# A nanobody against a sigma-70 region 4 protein, residue by residue

The target was an RNA polymerase sigma-70 region 4 domain-containing protein.

Target sequence: MTKKEMEELISIKQEINAIEMSLCAPKSTYTFAFYKDYKTGYPIPKIEMGYDDGSICKDQLIKKLIATKKKLQAKIIDAERFIETQTDSELRTILRSYYINGLSQEEIGKLLGYDRSTITKKLKRFWKMKI

Starting nanobody, numbered sequentially along the chain: QVQLQESGGGLVQAGGSLRLSCAKSGRPLSTVGMGWFRQAPGKEREFVAAIAAYLGTTNYADSVKGRFTILRDKGMNTAYLQMNSLEPEDTAVYYCAALLLDEDLPKLYEFWGQGTQVTVSS

Backbone model:
């Protein structure tokens, strides 16, 4: 895998977050509602979309979220395989923590006993040797 | 079969703090986000705070920014609202909400708690 392909994992996670934030927004394009499930008596929420401008509807956002999560899952599998080809266990920990688990380089430093700049340098050295 | 259970409300002096909790239980639907809303007597329900499930990005109403913090646990089964520097205007019933996704249908569901009273005395 290339550096660009591994960084795409981070971008996909940001896209998932952006879609989730859009769905959670208090003035989203949909209206929250409750109704009862008549078979069980338990409340089942209903989400109704309201459109002012004809832009992306709730159903499109839901489909996009599901598709993006499936894309991420597939790319995580490829990234895990790539990480496991590295012989250095500390390097595998750094790569997994950063690209898979979404930790900041500062957080990784705290976990491993390094400054953030040391994590940055280790990642730069790794990718520099990959061409 | 999803239930939201709120706790932590009560009476507090102005300038004080409270921490609300909201626990989700029942059917294991995928969490998209959780949030808090409030309704004061004679007013419409208003947004307070929300947290997205995946990265934990937060959003706050302007009236509570810097004073309130929304938090979650790792599994996104519990959300918290840390309320600091409370003012009498924060007096309301606070409702937890969860936005849950059935990925198989697909369908997005909204669940609400019963509410917990927060009263801030001057």
């Amino acid at each position: 895998m290339t550096k660009k392909e591994m960084e795409e994992l981070i971008s996909i996670k940001q896209e998932i977050n952006a879609i989730e934030m859009s769905l959670c927004a208090p003035k989203s394009t949909y209206t929250f509602a409750f109704y009862k499930d008549y078979k069980t008596g338990y409340p089942i929420p209903k989400i109704e979309m309201g459109y002012d401008d004809g832009s992306i509807c709730k159903d499109q956002l839901i489909k996009k979220l599901i598709a993006t999560k499936k894309k991420l899952q597939a790319k995580i599998i490829d990234a895990e395989r790539f990480i496991e080809t590295q012989t250095d266990s500390e390097l595998r920990t750094i790569l997994r923590s950063y690209y898979i688990n979404g930790l900041s380089q500062e957080e990784i430093g705290k976990l491993l006993g390094y400054d953030r700049s040391t994590i940055t340098k280790k990642l730069k050295r790794f990718w520099k040797m990959k061409i | 079969q999803v239930q939201l259970q709120e706790s932590g409300g009560g009476l507090v002096q102005a300038g004080g703090s409270l921490r609300l909790s909201c626990a989700k239980s029942g059917r294991p639907l995928s969490t998209v986000g959780m949030g808090w809303f409030r309704q004061a007597p004679g007013k419409e329900r208003e947004f307070v705070a929300a947290i997205a499930a995946y990265l934990g990005t937060t959003n706050y109403a302007d009236s509570v920014k810097g004073r309130f913090t929304i938090l979650r646990d790792k599994g996104m089964n519990t959300a918290y609202l840390q309320m600091n520097s409370l003012e009498p205007e924060d007096t309301a019933v606070y409702y937890c909400a969860a936005l849950l996704l059935d990925e198989d249908l697909p369908k997005l569901y909204e669940f609400w708690g019963q509410g917990t009273q927060v009263t801030v005395s001057s």

All structures and binding outcomes here were computed, with no experimental measurements behind them.

## CDR2 and the target helix

The first design carried Y54A in the nanobody's CDR2, where tyrosine had rested against target K13, I16 and L72 while its backbone hydrogen-bonded to E20. Predicted binding improved, and this became the working design. In a shifted pose, alanine kept the backbone bond and the I16 contact, gave up K13 and L72, and met N17. Removing the bulky ring may have let the loop settle more comfortably against the helix.

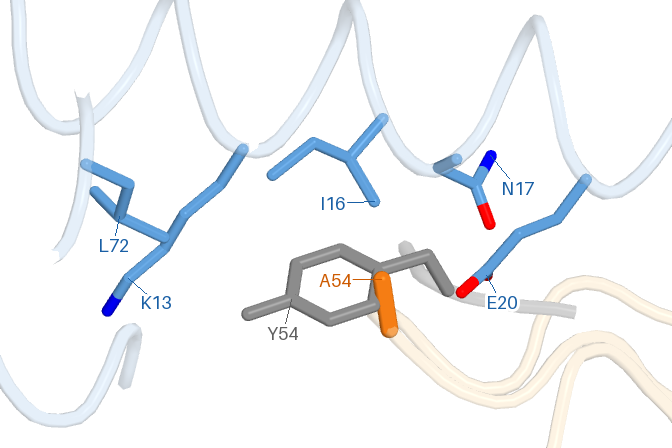
Y54A beside target K13, I16, N17, E20 and L72, with the old side chain gray, the new one orange and target residues blue. Here and below, any dashes link polar atoms that lie close in one sampled model; only those that persist from model to model count as bonds in the text.

Next came L55E, replacing a leucine that lay along target K13, Q14 and N17. The design ranked far worse, so leucine stayed. Glutamate still touched K13 and N17 and added a backbone hydrogen bond with N17, but the pose moved, Q14 was lost, and binder L108 left target L23. Leucine probably suited the nonpolar stems of these polar side chains, and the nearby lysine gave glutamate no compensating salt bridge.

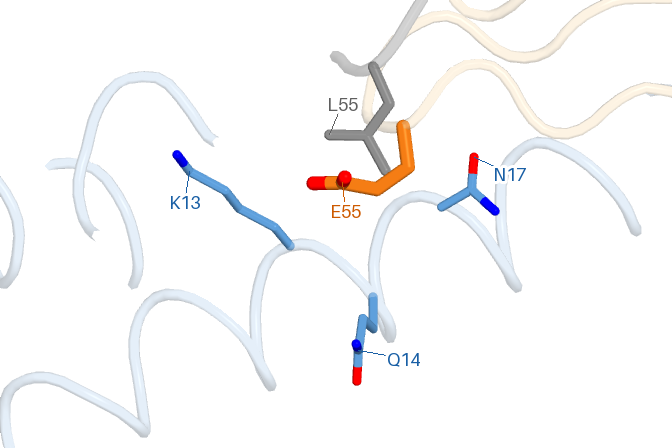
L55E with target K13, Q14 and N17.

A53L enlarged a CDR2 residue whose contact was a backbone hydrogen bond to target E20. Predicted binding was essentially unchanged, and alanine was retained. Leucine made the same bond and found no new partner, while binder L108 lost target L23. This position appeared to contribute mainly through its backbone.

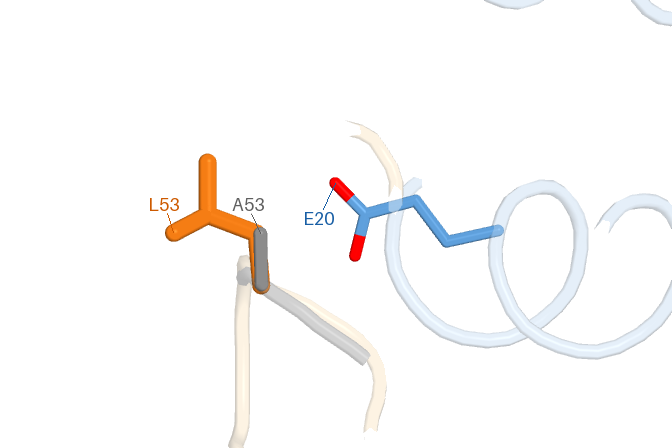
A53L next to target E20.

## Helical contacts across the three loops

In CDR3, L101S replaced a leucine that sat against target L65 and I66. This ranked worse than the working design and was dropped. Serine only grazed target K69, and the pose shifted: binder E103 lost its salt bridge to K69, binder P106 moved from target I66 to K63, and binder D104 paired with target K70. The new salt bridge apparently could not make up for the old one and the lost hydrophobic contacts.

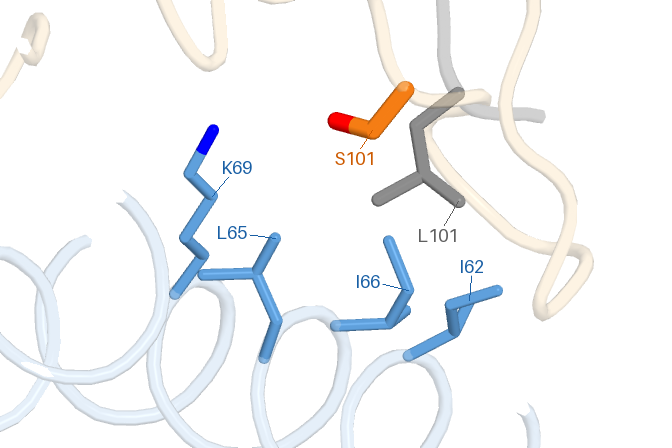
L101S among target I62, L65, I66 and K69.

The CDR1 mutation V32F put an aromatic ring where valine had nestled against target E20 and L23. Predicted binding was sharply reduced, and valine remained. The complex could not be modelled reliably, so the ring's contacts were unknown, though crowding against the helix was a plausible cause.

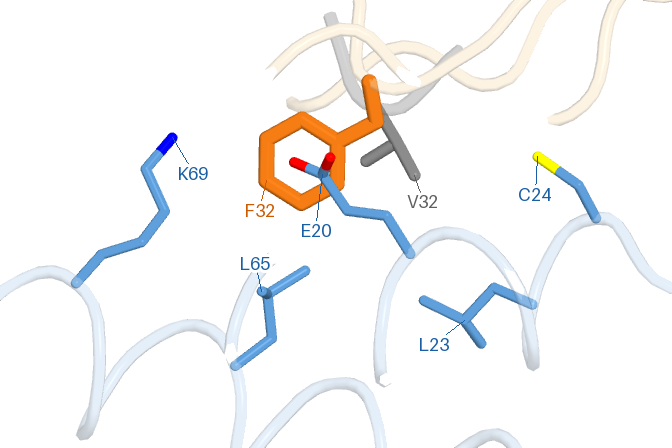
V32F with target E20, L23, C24, L65 and K69.

Back in CDR2, N59W changed an asparagine that only skimmed target M21. The design ranked about the same and was not adopted. Tryptophan spread over target M21, C24, A25 and P26, but the pose shifted and binder A52 lost M21. The gains and losses may have cancelled: covering more surface need not make a better design.

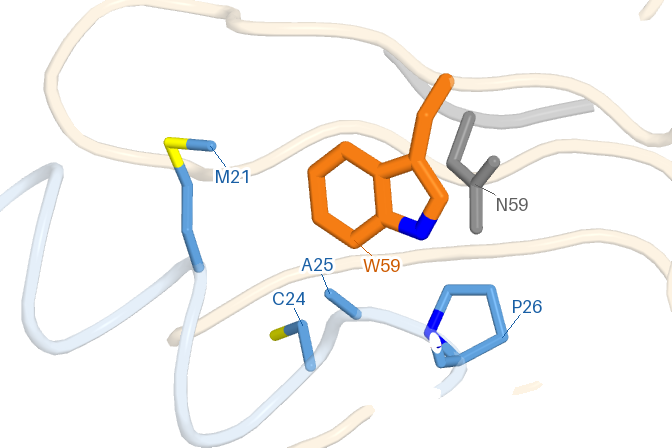
N59W beside target M21, C24, A25 and P26.

V32Y returned to the CDR1 valine that contacted target E20 and L23. It ranked far worse than the working design and was discarded. No dependable pose emerged. Since phenylalanine and tyrosine fared alike, the size of the ring was a likelier problem than tyrosine's hydroxyl.

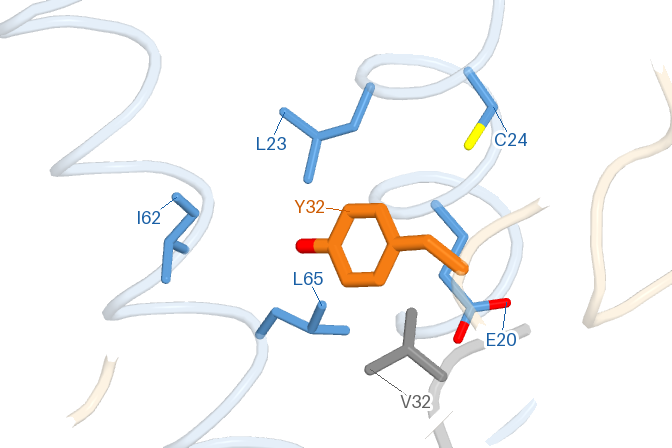
V32Y with target E20, L23, C24, I62 and L65.

Another design combined L55W and N59D in CDR2. The leucine had covered target K13, Q14 and N17, and the asparagine had lightly brushed M21. Predicted binding was greatly reduced, and neither mutation was kept. The pose was too uncertain to interpret. An oversized ring at 55 or a new negative charge at 59 could have been responsible, but neither was tested alone.

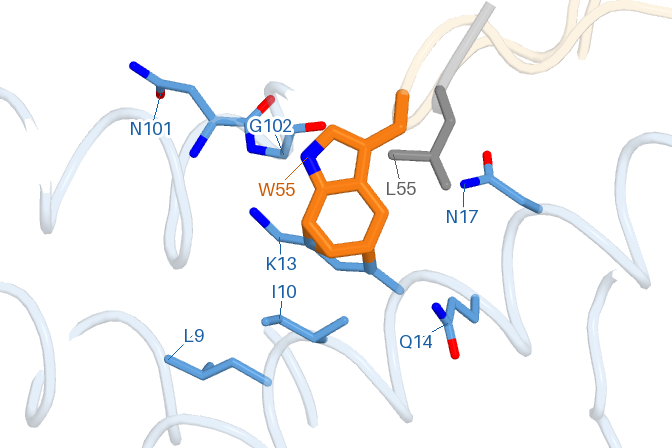
L55W with target L9, I10, K13, Q14, N17, N101 and G102.

T57S in CDR2 came together with L99I in CDR3. Threonine had hydrogen-bonded to target N17 and touched M21, while leucine had met L23 and C24. The ranking hardly moved, so the working design still carried only Y54A. In a shifted pose, serine preserved threonine's contacts, and isoleucine held C24 but not L23. Keeping a hydroxyl at one site and an aliphatic group at the other probably made the pair tolerable.

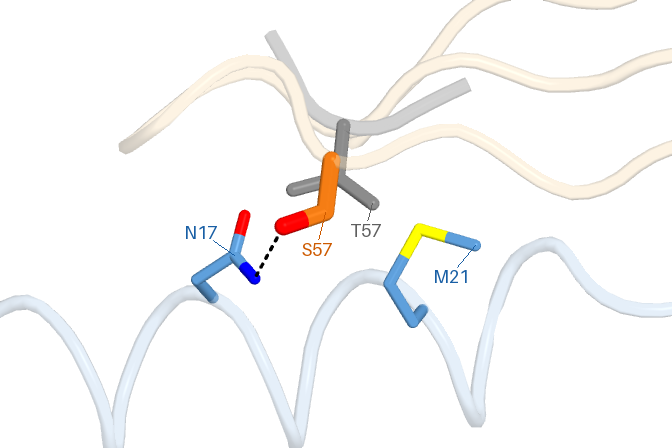
T57S beside target N17 and M21.

## CDR1 and CDR2 around target E20 to C24

A52L lengthened a CDR2 side chain that had reached only target M21. This design ranked better and became the working design. Leucine spanned target E20, M21 and C24; as the pose adjusted, binder E103 gained contact with target I66 and binder T57 lost M21. The larger hydrophobic group likely filled space along the helix that alanine had left open.

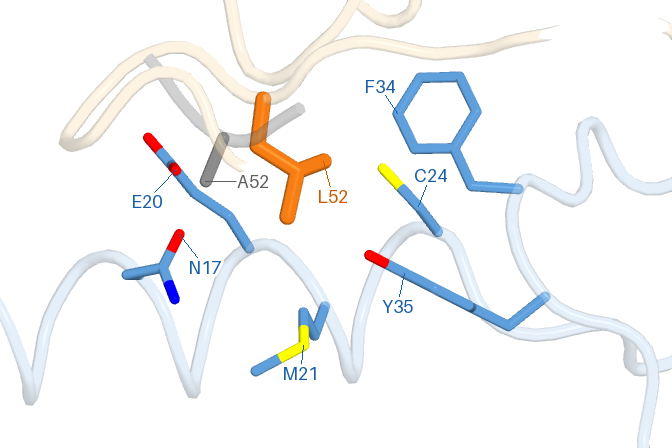
A52L among target N17, E20, M21, C24, F34 and Y35.

G33A added a methyl group to a CDR1 glycine that had no consistent contact with the target. Predicted binding improved, and the mutation was carried forward. Alanine itself only brushed target C24, but binder L99 and L108 both gained contact with Y30 in a target loop, and L99 let go of C24. Any benefit therefore seemed indirect, perhaps arising from how the neighbouring CDR3 was seated.

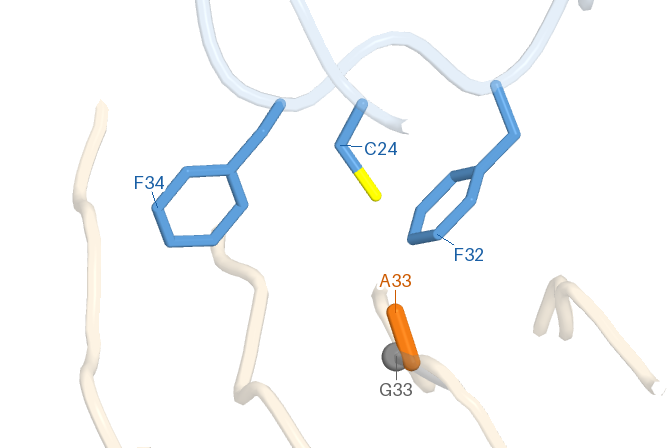
G33A with target C24, F32 and F34.

A53S placed a hydroxyl on the CDR2 residue whose backbone bonded to target E20. With predicted binding about unchanged, the working design kept alanine. Serine made that backbone bond and nothing more. Like leucine before it, it suggested that the side chain here mattered little.

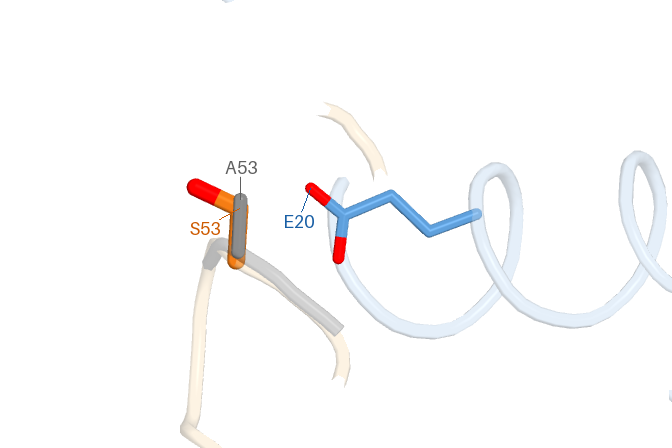
A53S next to target E20.

The following design paired A54I in CDR2 with Y109D in CDR3. Alanine had touched target I16 and N17 and bonded to E20 through its backbone, whereas tyrosine had no lasting target contact. The pair ranked better, and both entered the working design. Isoleucine kept the backbone bond and lay against K13, I16, N17 and E20; aspartate also stayed clear of the target. A branched aliphatic group may have fitted the helix more fully than alanine without the bulk of the original tyrosine. However, neither mutation was isolated, so an indirect effect of Y109D remained possible.

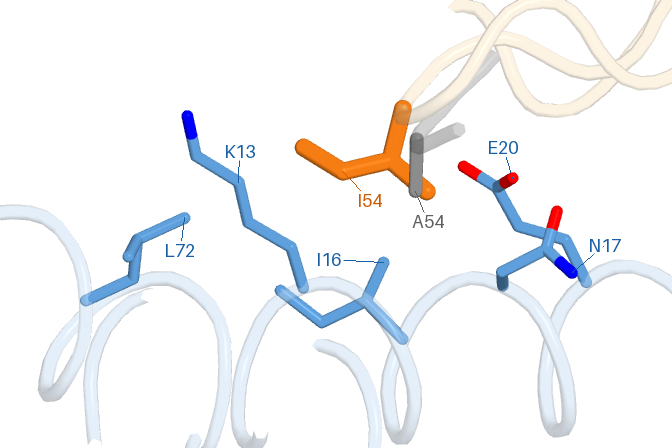
A54I beside target K13, I16, N17, E20 and L72.

A33G then restored glycine in CDR1, where alanine had by now come to rest against target F32. The design ranked about level, and alanine stayed. Glycine made only glancing contact with target C24, while binder L52 regained C24 and binder A97 lost F32. The contacts did not clearly explain why the methyl mattered earlier but not here; its value may have depended on the surrounding sequence and pose.

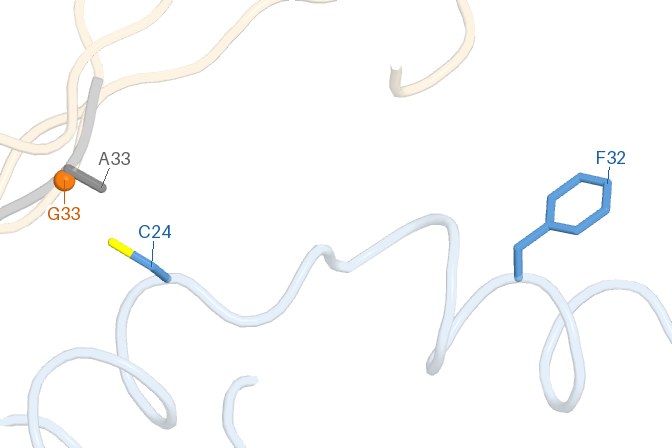
A33G with target C24 and F32.

## CDR3 around target I62 and I66

L101K introduced a positive charge where leucine had leaned on target I66. Predicted binding was much reduced, and the mutation was set aside. No trustworthy pose was obtained. Together with the serine result, this suggested a need for a hydrophobic side chain, since burying a charge against a nonpolar patch is generally costly.

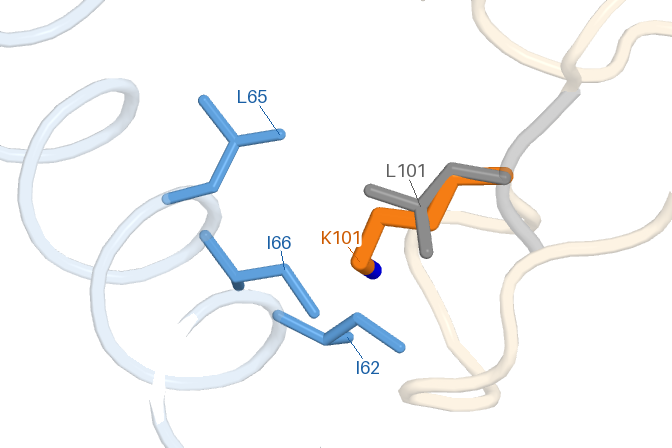
L101K laid onto the earlier design's pose, with target I62, L65 and I66.

L108I moved the branch point of a side chain that touched target L23, K58 and I62. It left predicted binding about the same, and leucine was retained. Isoleucine kept L23 and I62 and exchanged K58 for Y30, so the site seemed to accept either aliphatic shape.

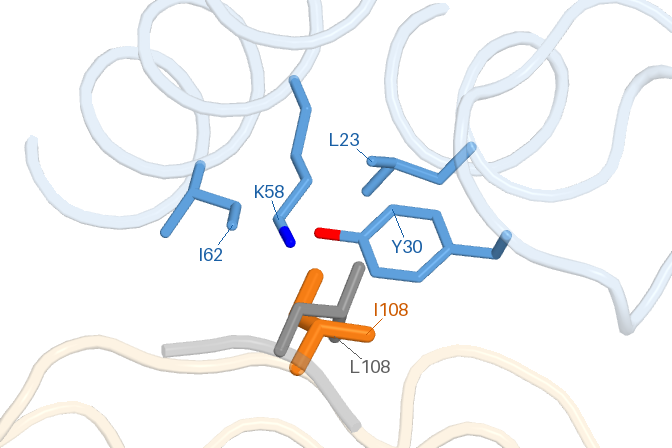
L108I among target L23, Y30, K58 and I62.

## The interface as a whole

The best design carried G33A, A52L, Y54I and Y109D, and ranked far better than the starting nanobody.

Final sequence: QVQLQESGGGLVQAGGSLRLSCAKSGRPLSTVAMGWFRQAPGKEREFVAAILAILGTTNYADSVKGRFTILRDKGMNTAYLQMNSLEPEDTAVYYCAALLLDEDLPKLDEFWGQGTQVTVSS

Its confidently predicted interface covered both helical stretches and the target loop between them. In that loop, F32 was surrounded by binder A33, F37, A50, A97 and L99, F34 met binder A50, L52 and N59, and T31 hydrogen-bonded to binder E110.

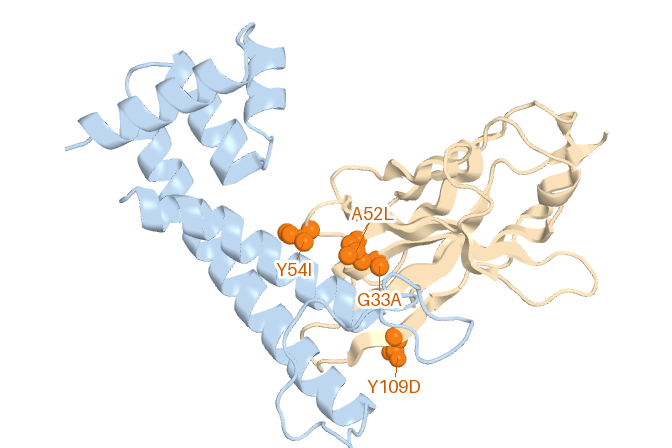
The final complex, with the target pale blue, the binder pale orange and side chains that differ from the start as orange spheres.

Along the target helix from K13 to C24, the predictions favored medium-sized aliphatic side chains on the binder: valine at 32, leucine at 52 and 55, and isoleucine at 54, the last tested only alongside Y109D. Backbone hydrogen bonds from binder 53 and 54 to target E20 accompanied this packing, as did a hydrogen bond from binder T57 to target N17. Around target I62 and I66, they favored leucine at binder 101 and accepted leucine or isoleucine at 108, with binder P106 adding contact and binder E103 forming a salt bridge to target K69.

Binder position 53 tolerated both substitutions tried, 59 accepted tryptophan, and 33 took alanine or glycine in the final context. The predictions argued against aromatic rings at 32, tyrosine at 54, glutamate at 55, the L55W and N59D pair, and polar or charged side chains at 101.